# Engineering an antibody Fv against a DUF3892 domain-containing protein

The target is a DUF3892 domain-containing protein from Blastochloris viridis.

Target sequence: MAEYQVTHIRLSNGTTHQHITQLAIGGQWYTRQQVVDFIRSGHSFYTQVYGGSKTYLKVVDATPPYVQTFANNTPTDNLLSLPKAA

Starting Fv, with heavy chain (HC) and light chain (LC) each numbered sequentially: VH: QVQLQQPGAELVMPGASVKLSCKASGYSFTNSTSHWVKQRPGEGLEWIGEIVTMFDDINDNQKFKGKATLTVDKSSSTAYMQLSSLTSEDSAVYYCARLGFSEDDDYSMYYWGQGTSVTVSS VL: DIQMTQSPSSLSASLGGKVTITCKASQDIEGHVAWYQHKPGKGPRLLIHYPSLRHPGIPSRFSGSGSGRDYSFSISNLEPVDIATYYCLQRRKQMTFGAGTKLELK

The two are predicted to dock like this:
Amino acid sequence: MAEYQVTHIRLSNGTTHQHITQLAIGGQWYTRQQVVDFIRSGHSFYTQVYGGSKTYLKVVDATPPYVQTFANNTPTDNLLSLPKAA
Amino acid sequence: QVQLQQPGAELVMPGASVKLSCKASGYSFTNSTSHWVKQRPGEGLEWIGEIVTMFDDINDNQKFKGKATLTVDKSSSTAYMQLSSLTSEDSAVYYCARLGFSEDDDYSMYYWGQGTSVTVSS
Amino acid sequence: DIQMTQSPSSLSASLGGKVTITCKASQDIEGHVAWYQHKPGKGPRLLIHYPSLRHPGIPSRFSGSGSGRDYSFSISNLEPVDIATYYCLQRRKQMTFGAGTKLELK
């Protein structure tokens, strides 16, 4: 399966992973639910600092479900640290 | 109502090529994935490959490299699979399937065609 | 390639009963399993995926569970319309179907 880089995020009125409403991939914006559905269907998304390692997104099963990056089964803030758009 | 339309049957000569179609209606094709699945008589299902139209990407089963070529025509909402150098081993039912996003519903749905029966005559 | 070992290859069960089908992946697939029903002359029908989410319109008598390499699918309160062949599918890498389970009623 191909892997897709997330480059930017949009947040609702909050600062946690649960407040991420949209993710930018390939210059296009996708909703959190679209990305969740794509991950659940077997596709991979990652964040990558220039010259660094890929850190992959996983679905966190909440209501509603959301996404967060993980390394070695430990949640990370790589996704939340991406550039934010209005 | 989402519908995936596939031709019912194709009769083809050995060594020829055939291009199978899978036309979607009632769904946004650009925000979807298209899959192809093979089933020979009396056998199980076998995944051929996928086009991720959302990201313009193709994921092929390596077993079908050189046999199957996947394409899409976004303007007609039609996915295509071309099978080349046909032999009797290619006689099978070929299903298309899609993970699609409805503009009326905020969720993803998997849809399947009824299959195209390809017979490679001797 | 990730192999999916589906068991059993066939089942006989009574109306109103319960059956369970299992799939074991050759490596961790992180819940990326799907379960399909296939009847002759029709396209396959998605029932359950990821590993326990019912597809819209699927009755609650269908269920799924599992993690890592080990996944299960169950049908309770069996009805005549459930006569079919059932397949697991892994979608983590290079999508692979199990060999199928043919369900018959006694």

Every structure and binding effect described here is predicted by computation rather than measured.

## The HC and LC binding loops

Mutant 1, HC N59G/F101I, is predicted to weaken binding relative to the starting design. It removes an amide side chain from CDR-H2 and trades an aromatic ring in CDR-H3 for a branched aliphatic group. Neither design can be placed reliably on the target, so contacts cannot explain the difference.

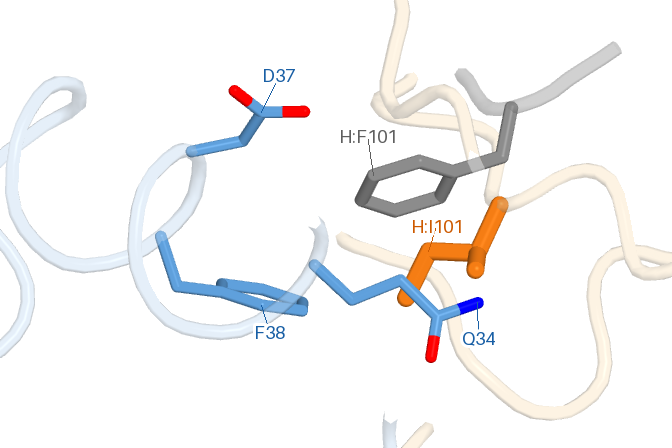
HC F101I is shown near target Q34, D37 and F38, with the old side chain gray, the new one orange and target residues blue. The close-ups each come from a single predicted structure, whose polar contacts are dashed; only those that persist from model to model count as bonds in the text.

Mutant 2 pairs HC Y110P with LC E30R, and predicted binding weakens. Proline restricts the CDR-H3 backbone, while arginine reverses a charge in CDR-L1. The docking is too uncertain to show whether either change matters.

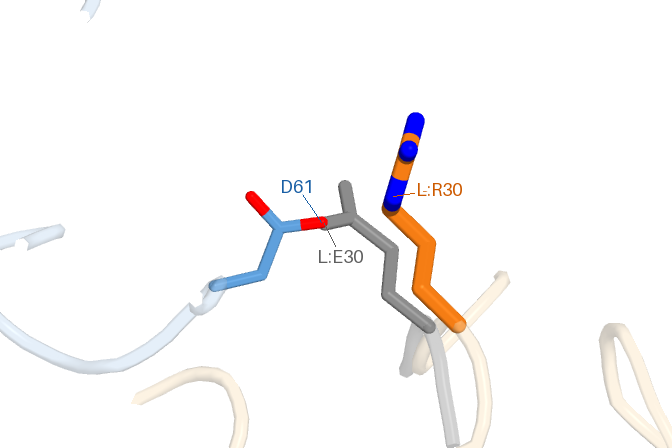
LC E30R appears near target D61, with the starting binder overlaid on the mutant's pose.

Mutant 3, HC N59F with LC Y50E, is also expected to weaken binding. CDR-H2 gains an aromatic ring, and CDR-L2 exchanges one for a negative charge. There are no dependable contacts to interpret.

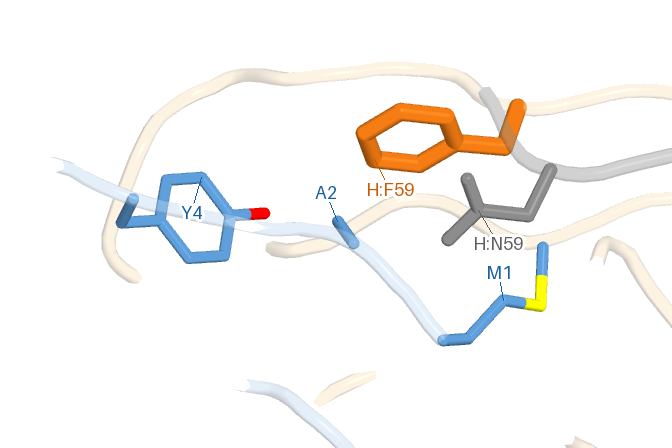
HC N59F is shown with target M1, A2 and Y4.

In mutant 4, HC F101V/D106G/S108N weakens modelled binding. These CDR-H3 edits shrink a hydrophobic side chain, remove a carboxylate and replace a small hydroxyl group with an amide. The Fv still has no well-defined position, leaving the cause open.

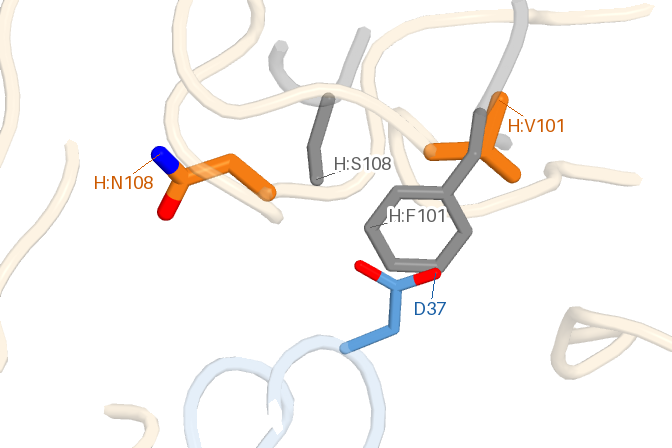
HC F101V/S108N is drawn with target D37, with the starting binder superimposed on the mutant's pose.

Mutant 5 combines HC Y110E with LC H32K/Y50R and is predicted to weaken binding. Rings in CDR-H3, CDR-L1 and CDR-L2 give way to flexible, charged side chains, but their target partners cannot be assigned before or after.

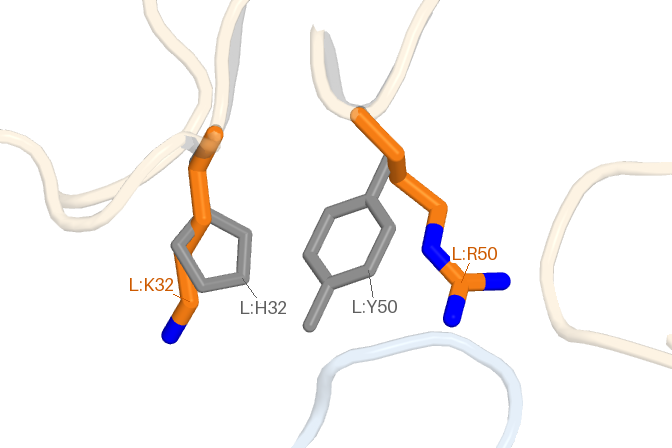
LC H32K/Y50R is shown with the starting binder overlaid on the mutant's pose and no target residue near enough to draw.

With mutant 6, HC E50Q/S108R, computed binding weakens. Neutralizing an acid in CDR-H2 and adding arginine to CDR-H3 make the Fv more positive without settling its placement, so the result has no structural explanation. The starting design remains the current lead.

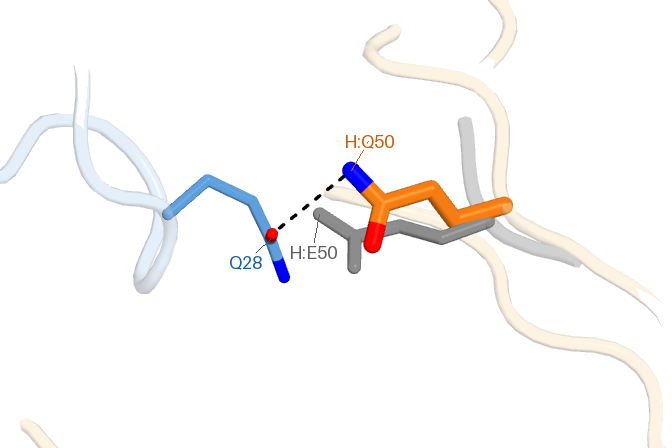
HC E50Q appears near target Q28, with the starting binder superimposed on the mutant's pose.

## CDR-H2, CDR-H3 and CDR-L3

Mutant 7 combines HC D57T/M109R with LC M95R and is predicted to strengthen binding greatly. The Fv now adopts a well-defined position. In CDR-H2, HC T57 rests against target A2 and Y4 in the N-terminal loop and hydrogen-bonds to that tyrosine. In CDR-L3, LC R95 hydrogen-bonds to the backbone of target S41 at the end of a helix. HC R109, in CDR-H3, makes no persistent target contact.

Threonine offers both a methyl group for packing and a hydroxyl for hydrogen bonding, which may suit this site better than a charged aspartate. Arginine can donate hydrogen bonds that the methionine side chain cannot. Because the edits arrive together, none can take the credit alone, and an indirect role for HC R109 is possible. All three carry forward in the current lead.

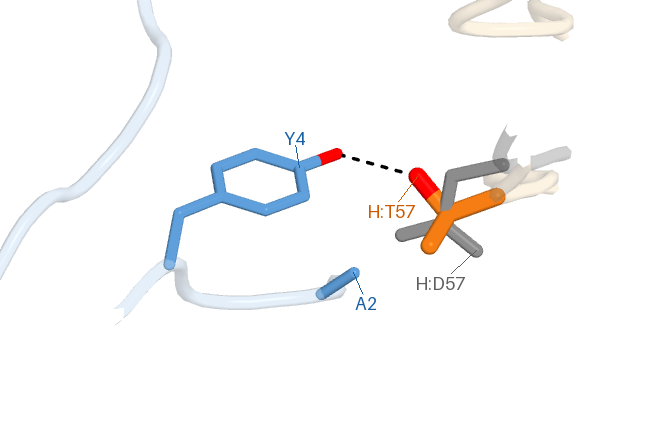
HC D57T is shown beside target A2 and Y4.

## The target helix and the loops around it

Mutant 8, HC F101M with LC H32R/Y50F, is predicted to weaken binding sharply. In the current lead, HC F101 of CDR-H3 lies against target Q34 and F38, a helical turn apart. Methionine only grazes target Q34 and D37. LC H32 brushes target I39, R40 and G42, and its arginine replacement is similarly loose against target I39, G42 and H43. The ring at LC position 50 stays against target R40. Lost hydrophobic packing on target F38 is a plausible cause, although no edit is isolated.

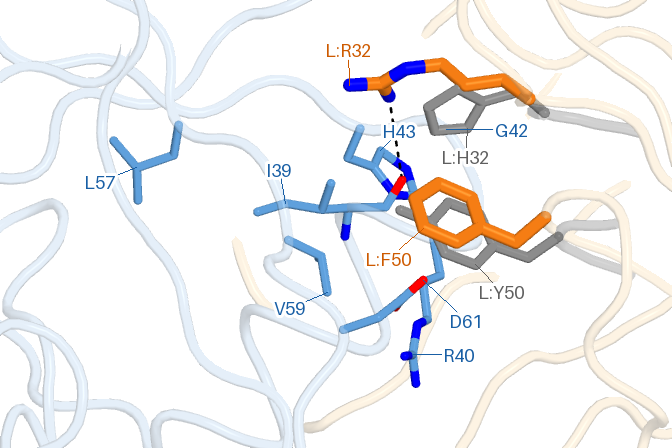
LC H32R/Y50F is shown among target residues including I39, R40, G42, H43 and D61.

Mutant 9, HC F101L with LC H32Y, strengthens predicted binding. Leucine preserves the contacts of phenylalanine with target Q34 and F38, so this packing does not require an aromatic ring. In CDR-L1, LC Y32 settles against target I39, R40 and G42, which histidine scarcely reaches. The backbone of HC S102 also gains a hydrogen bond to target Q34.

The larger tyrosine may fill a gap at the helix end, while leucine may let the neighboring backbone approach the target. Their contributions cannot be separated. Both edits are kept, and this mutant becomes the current lead.

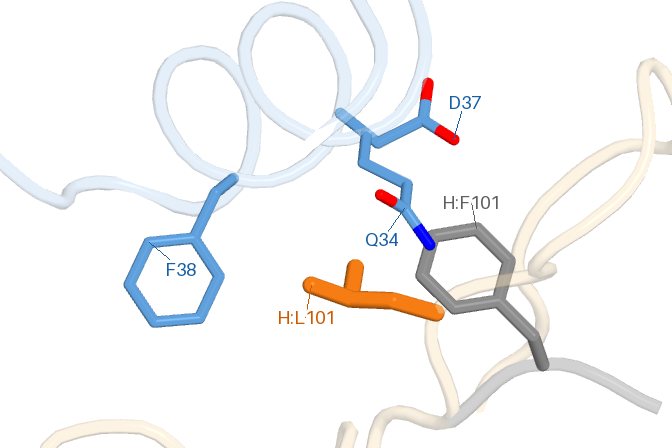
HC F101L is shown with target Q34, D37 and F38.

Mutant 10 joins HC N31Y to LC Y32F/R91N, and modelled binding weakens greatly. In the current lead, HC N31 of CDR-H1 only skims target Y30 and Q34, LC Y32 covers the helix end, and LC R91 of CDR-L3 leans on target S41. The mutant has no reliable placement. Added bulk in CDR-H1, loss of the tyrosine hydroxyl or the shorter reach of asparagine could each contribute.

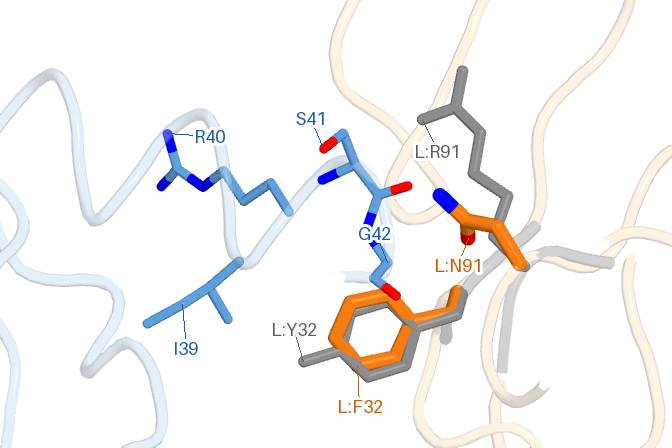
LC Y32F/R91N appears with target I39, R40, S41 and G42, with the mutant overlaid on the current lead's pose.

For mutant 11, HC Y107N with LC Y32W/Q94H, the prediction is much weaker binding. Before the edits, HC Y107 of CDR-H3 lightly touches target D37, LC Q94 of CDR-L3 rests on target M1, and LC Y32 lies against target I39, R40 and G42. Afterward the docking is uncertain. Tryptophan may fit the tyrosine site poorly, but like phenylalanine it comes with other edits, so a specific need for tyrosine is unproven.

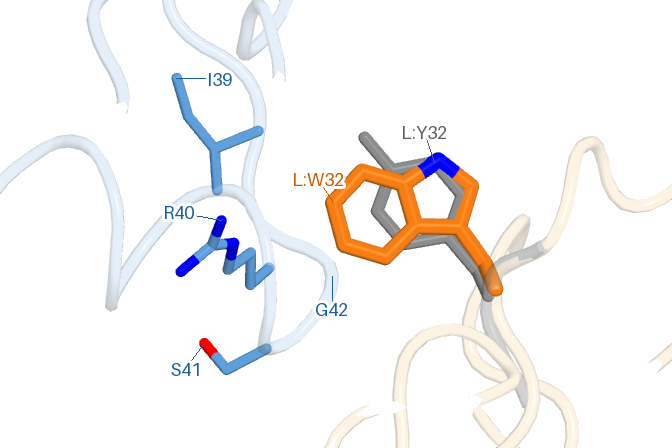
LC Y32W is drawn near target I39, R40, S41 and G42, with the mutant superimposed on the current lead's pose.

Mutant 12, HC M54P with LC R91S, is expected to weaken binding. HC M54 in CDR-H2 spans target Y30 and F38, whereas proline reaches only the tyrosine. LC R91 packs against target S41, whereas serine merely brushes target S41 and G42. Unedited residues are affected too: HC T33 and V52 lose their packing against target F38, as does HC E50 against target H43. The shorter side chains, or proline's backbone constraint, may loosen the surrounding interface.

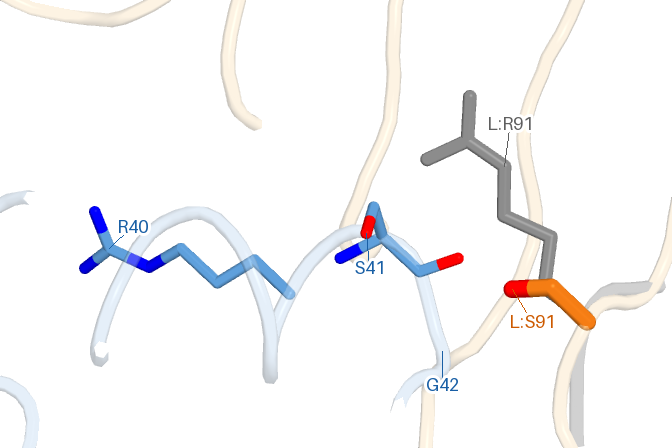
LC R91S is shown with target R40, S41 and G42.

In mutant 13, HC S102G/S108G/Y110W severely weakens computed binding. The current lead ties CDR-H3 to the helix through a backbone hydrogen bond from HC S102 to target Q34. HC S108 packs against target D37 and bonds to it through both backbone and side chain, while HC Y110 only grazes target S41. The mutant loses its defined position. Glycine cannot supply the serine hydroxyl and may make the loop too flexible to hold its backbone bonds, though the bulkier tryptophan could also interfere.

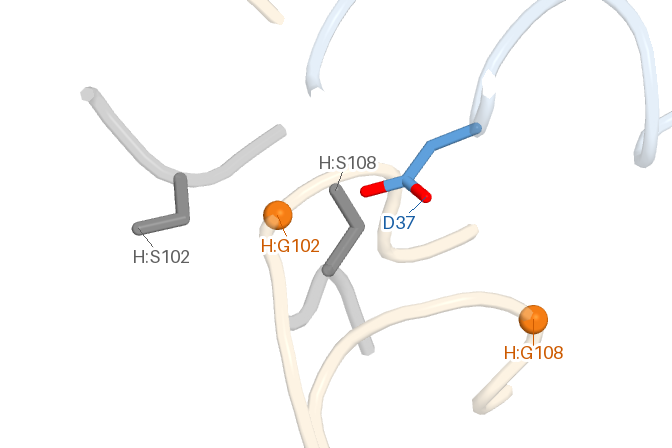
HC S102G/S108G appears with target D37, with the mutant overlaid on the current lead's pose.

## CDR-H2, the target N-terminus and the aromatic patch

Mutant 14, HC N59Y with LC R91W, is predicted to weaken binding greatly. HC N59 lies against target M1 and hydrogen-bonds to the backbone of target A2, while LC R91 contacts target S41. With large aromatic groups at both positions, no dependable complex emerges. Tyrosine probably cannot reproduce the geometry of the small amide. At LC position 91, asparagine, serine and tryptophan all occur in mutants with weaker predicted binding, suggesting that arginine's length, flexibility or charge matters, although none is tested alone.

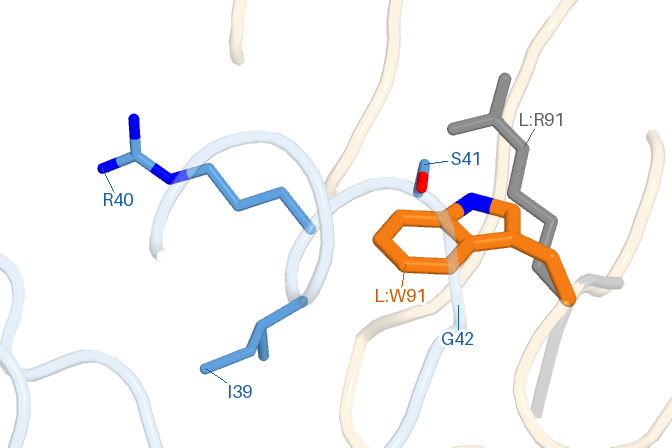
LC R91W is drawn near target I39, R40, S41 and G42, with the mutant superimposed on the current lead's pose.

Mutant 15 pairs HC F55W with LC R95N, and expected binding weakens sharply. HC F55 nestles in a largely aromatic patch formed by target Y4, I25, Y30, F38 and F45. Tryptophan adds a hydrogen bond to target Y30 and keeps most of this packing, but loses target F38. Asparagine at LC position 95 loses arginine's bond to the target S41 backbone and finds no lasting partner.

The Fv also shifts: HC V52 and L101 no longer pack against target F38, and HC S102 loses its bond to target Q34. Either the larger ring or the missing arginine could drive this movement. A new hydrogen bond apparently cannot offset such widespread losses.

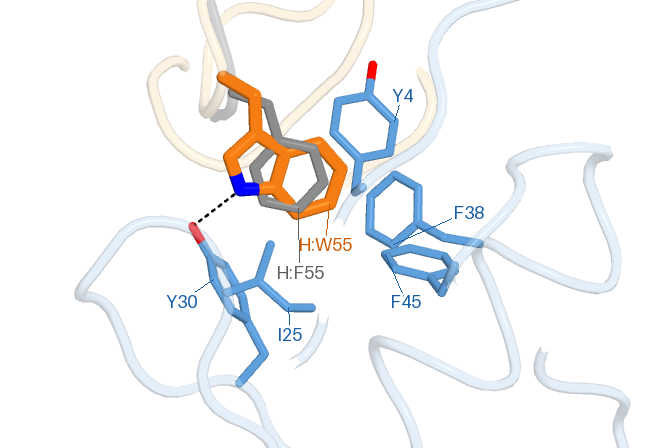
HC F55W is shown among target Y4, I25, Y30, F38 and F45.

Mutant 16, HC E50P/T57G, greatly weakens predicted binding. In the current lead, HC E50 packs against and hydrogen-bonds to target H43, and HC T57 engages target A2 and Y4. The mutant cannot be positioned reliably. Neither replacement can make the original side-chain hydrogen bonds, and both change backbone preferences, so lost contacts and a distorted CDR-H2 are both plausible explanations.

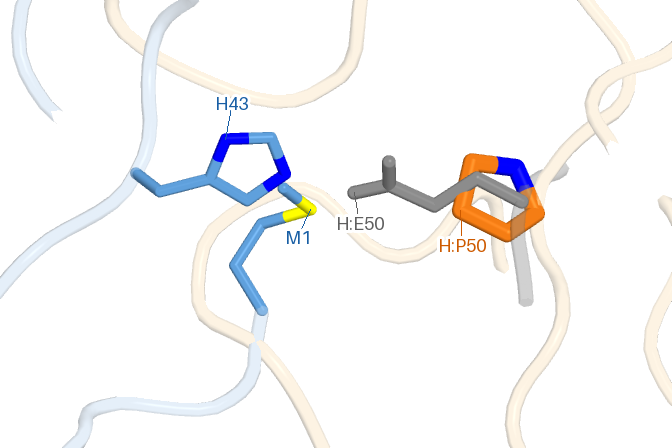
HC E50P appears with target M1 and H43, with the mutant overlaid on the current lead's pose.

## The whole interface

The best design is mutant 9, which carries HC D57T/F101L/M109R and LC H32Y/M95R. It has a confidently modelled interface and is predicted to bind far more strongly than the starting Fv.

Final sequence: VH: QVQLQQPGAELVMPGASVKLSCKASGYSFTNSTSHWVKQRPGEGLEWIGEIVTMFDTINDNQKFKGKATLTVDKSSSTAYMQLSSLTSEDSAVYYCARLGLSEDDDYSRYYWGQGTSVTVSS VL: DIQMTQSPSSLSASLGGKVTITCKASQDIEGYVAWYQHKPGKGPRLLIHYPSLRHPGIPSRFSGSGSGRDYSFSISNLEPVDIATYYCLQRRKQRTFGAGTKLELK

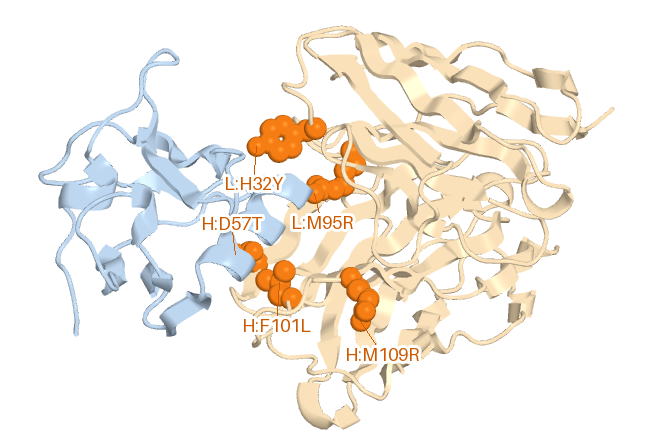
The final complex is shown with the target pale blue, the binder pale orange and side chains that differ from the start as orange spheres.

The predictions favor a hydrophobic cluster around target F38, supplied by HC T33, V52, M54, F55, L99 and L101, with the phenyl ring of HC F55 extending across the adjoining aromatic patch. Around it they favor well-placed hydrogen bonds: compact HC T57 and N59 at the target's N-terminus, acidic HC E50 at target H43, and HC S102 and S108 at target Q34 and D37. At the helix end, the favored arrangement has aromatic LC Y32 and Y50 and aliphatic LC L53 against target R40, with the long side chains of LC R91 and R95 reaching target S41.

Because every mutant combines edits, these preferences for individual residues remain inferences. On that basis, the predictions favor avoiding proline or glycine at contact positions in CDR-H2 and CDR-H3, tryptophan at sites that are already filled, shorter replacements for the CDR-L3 arginines, and any change that gives up packing against target F38.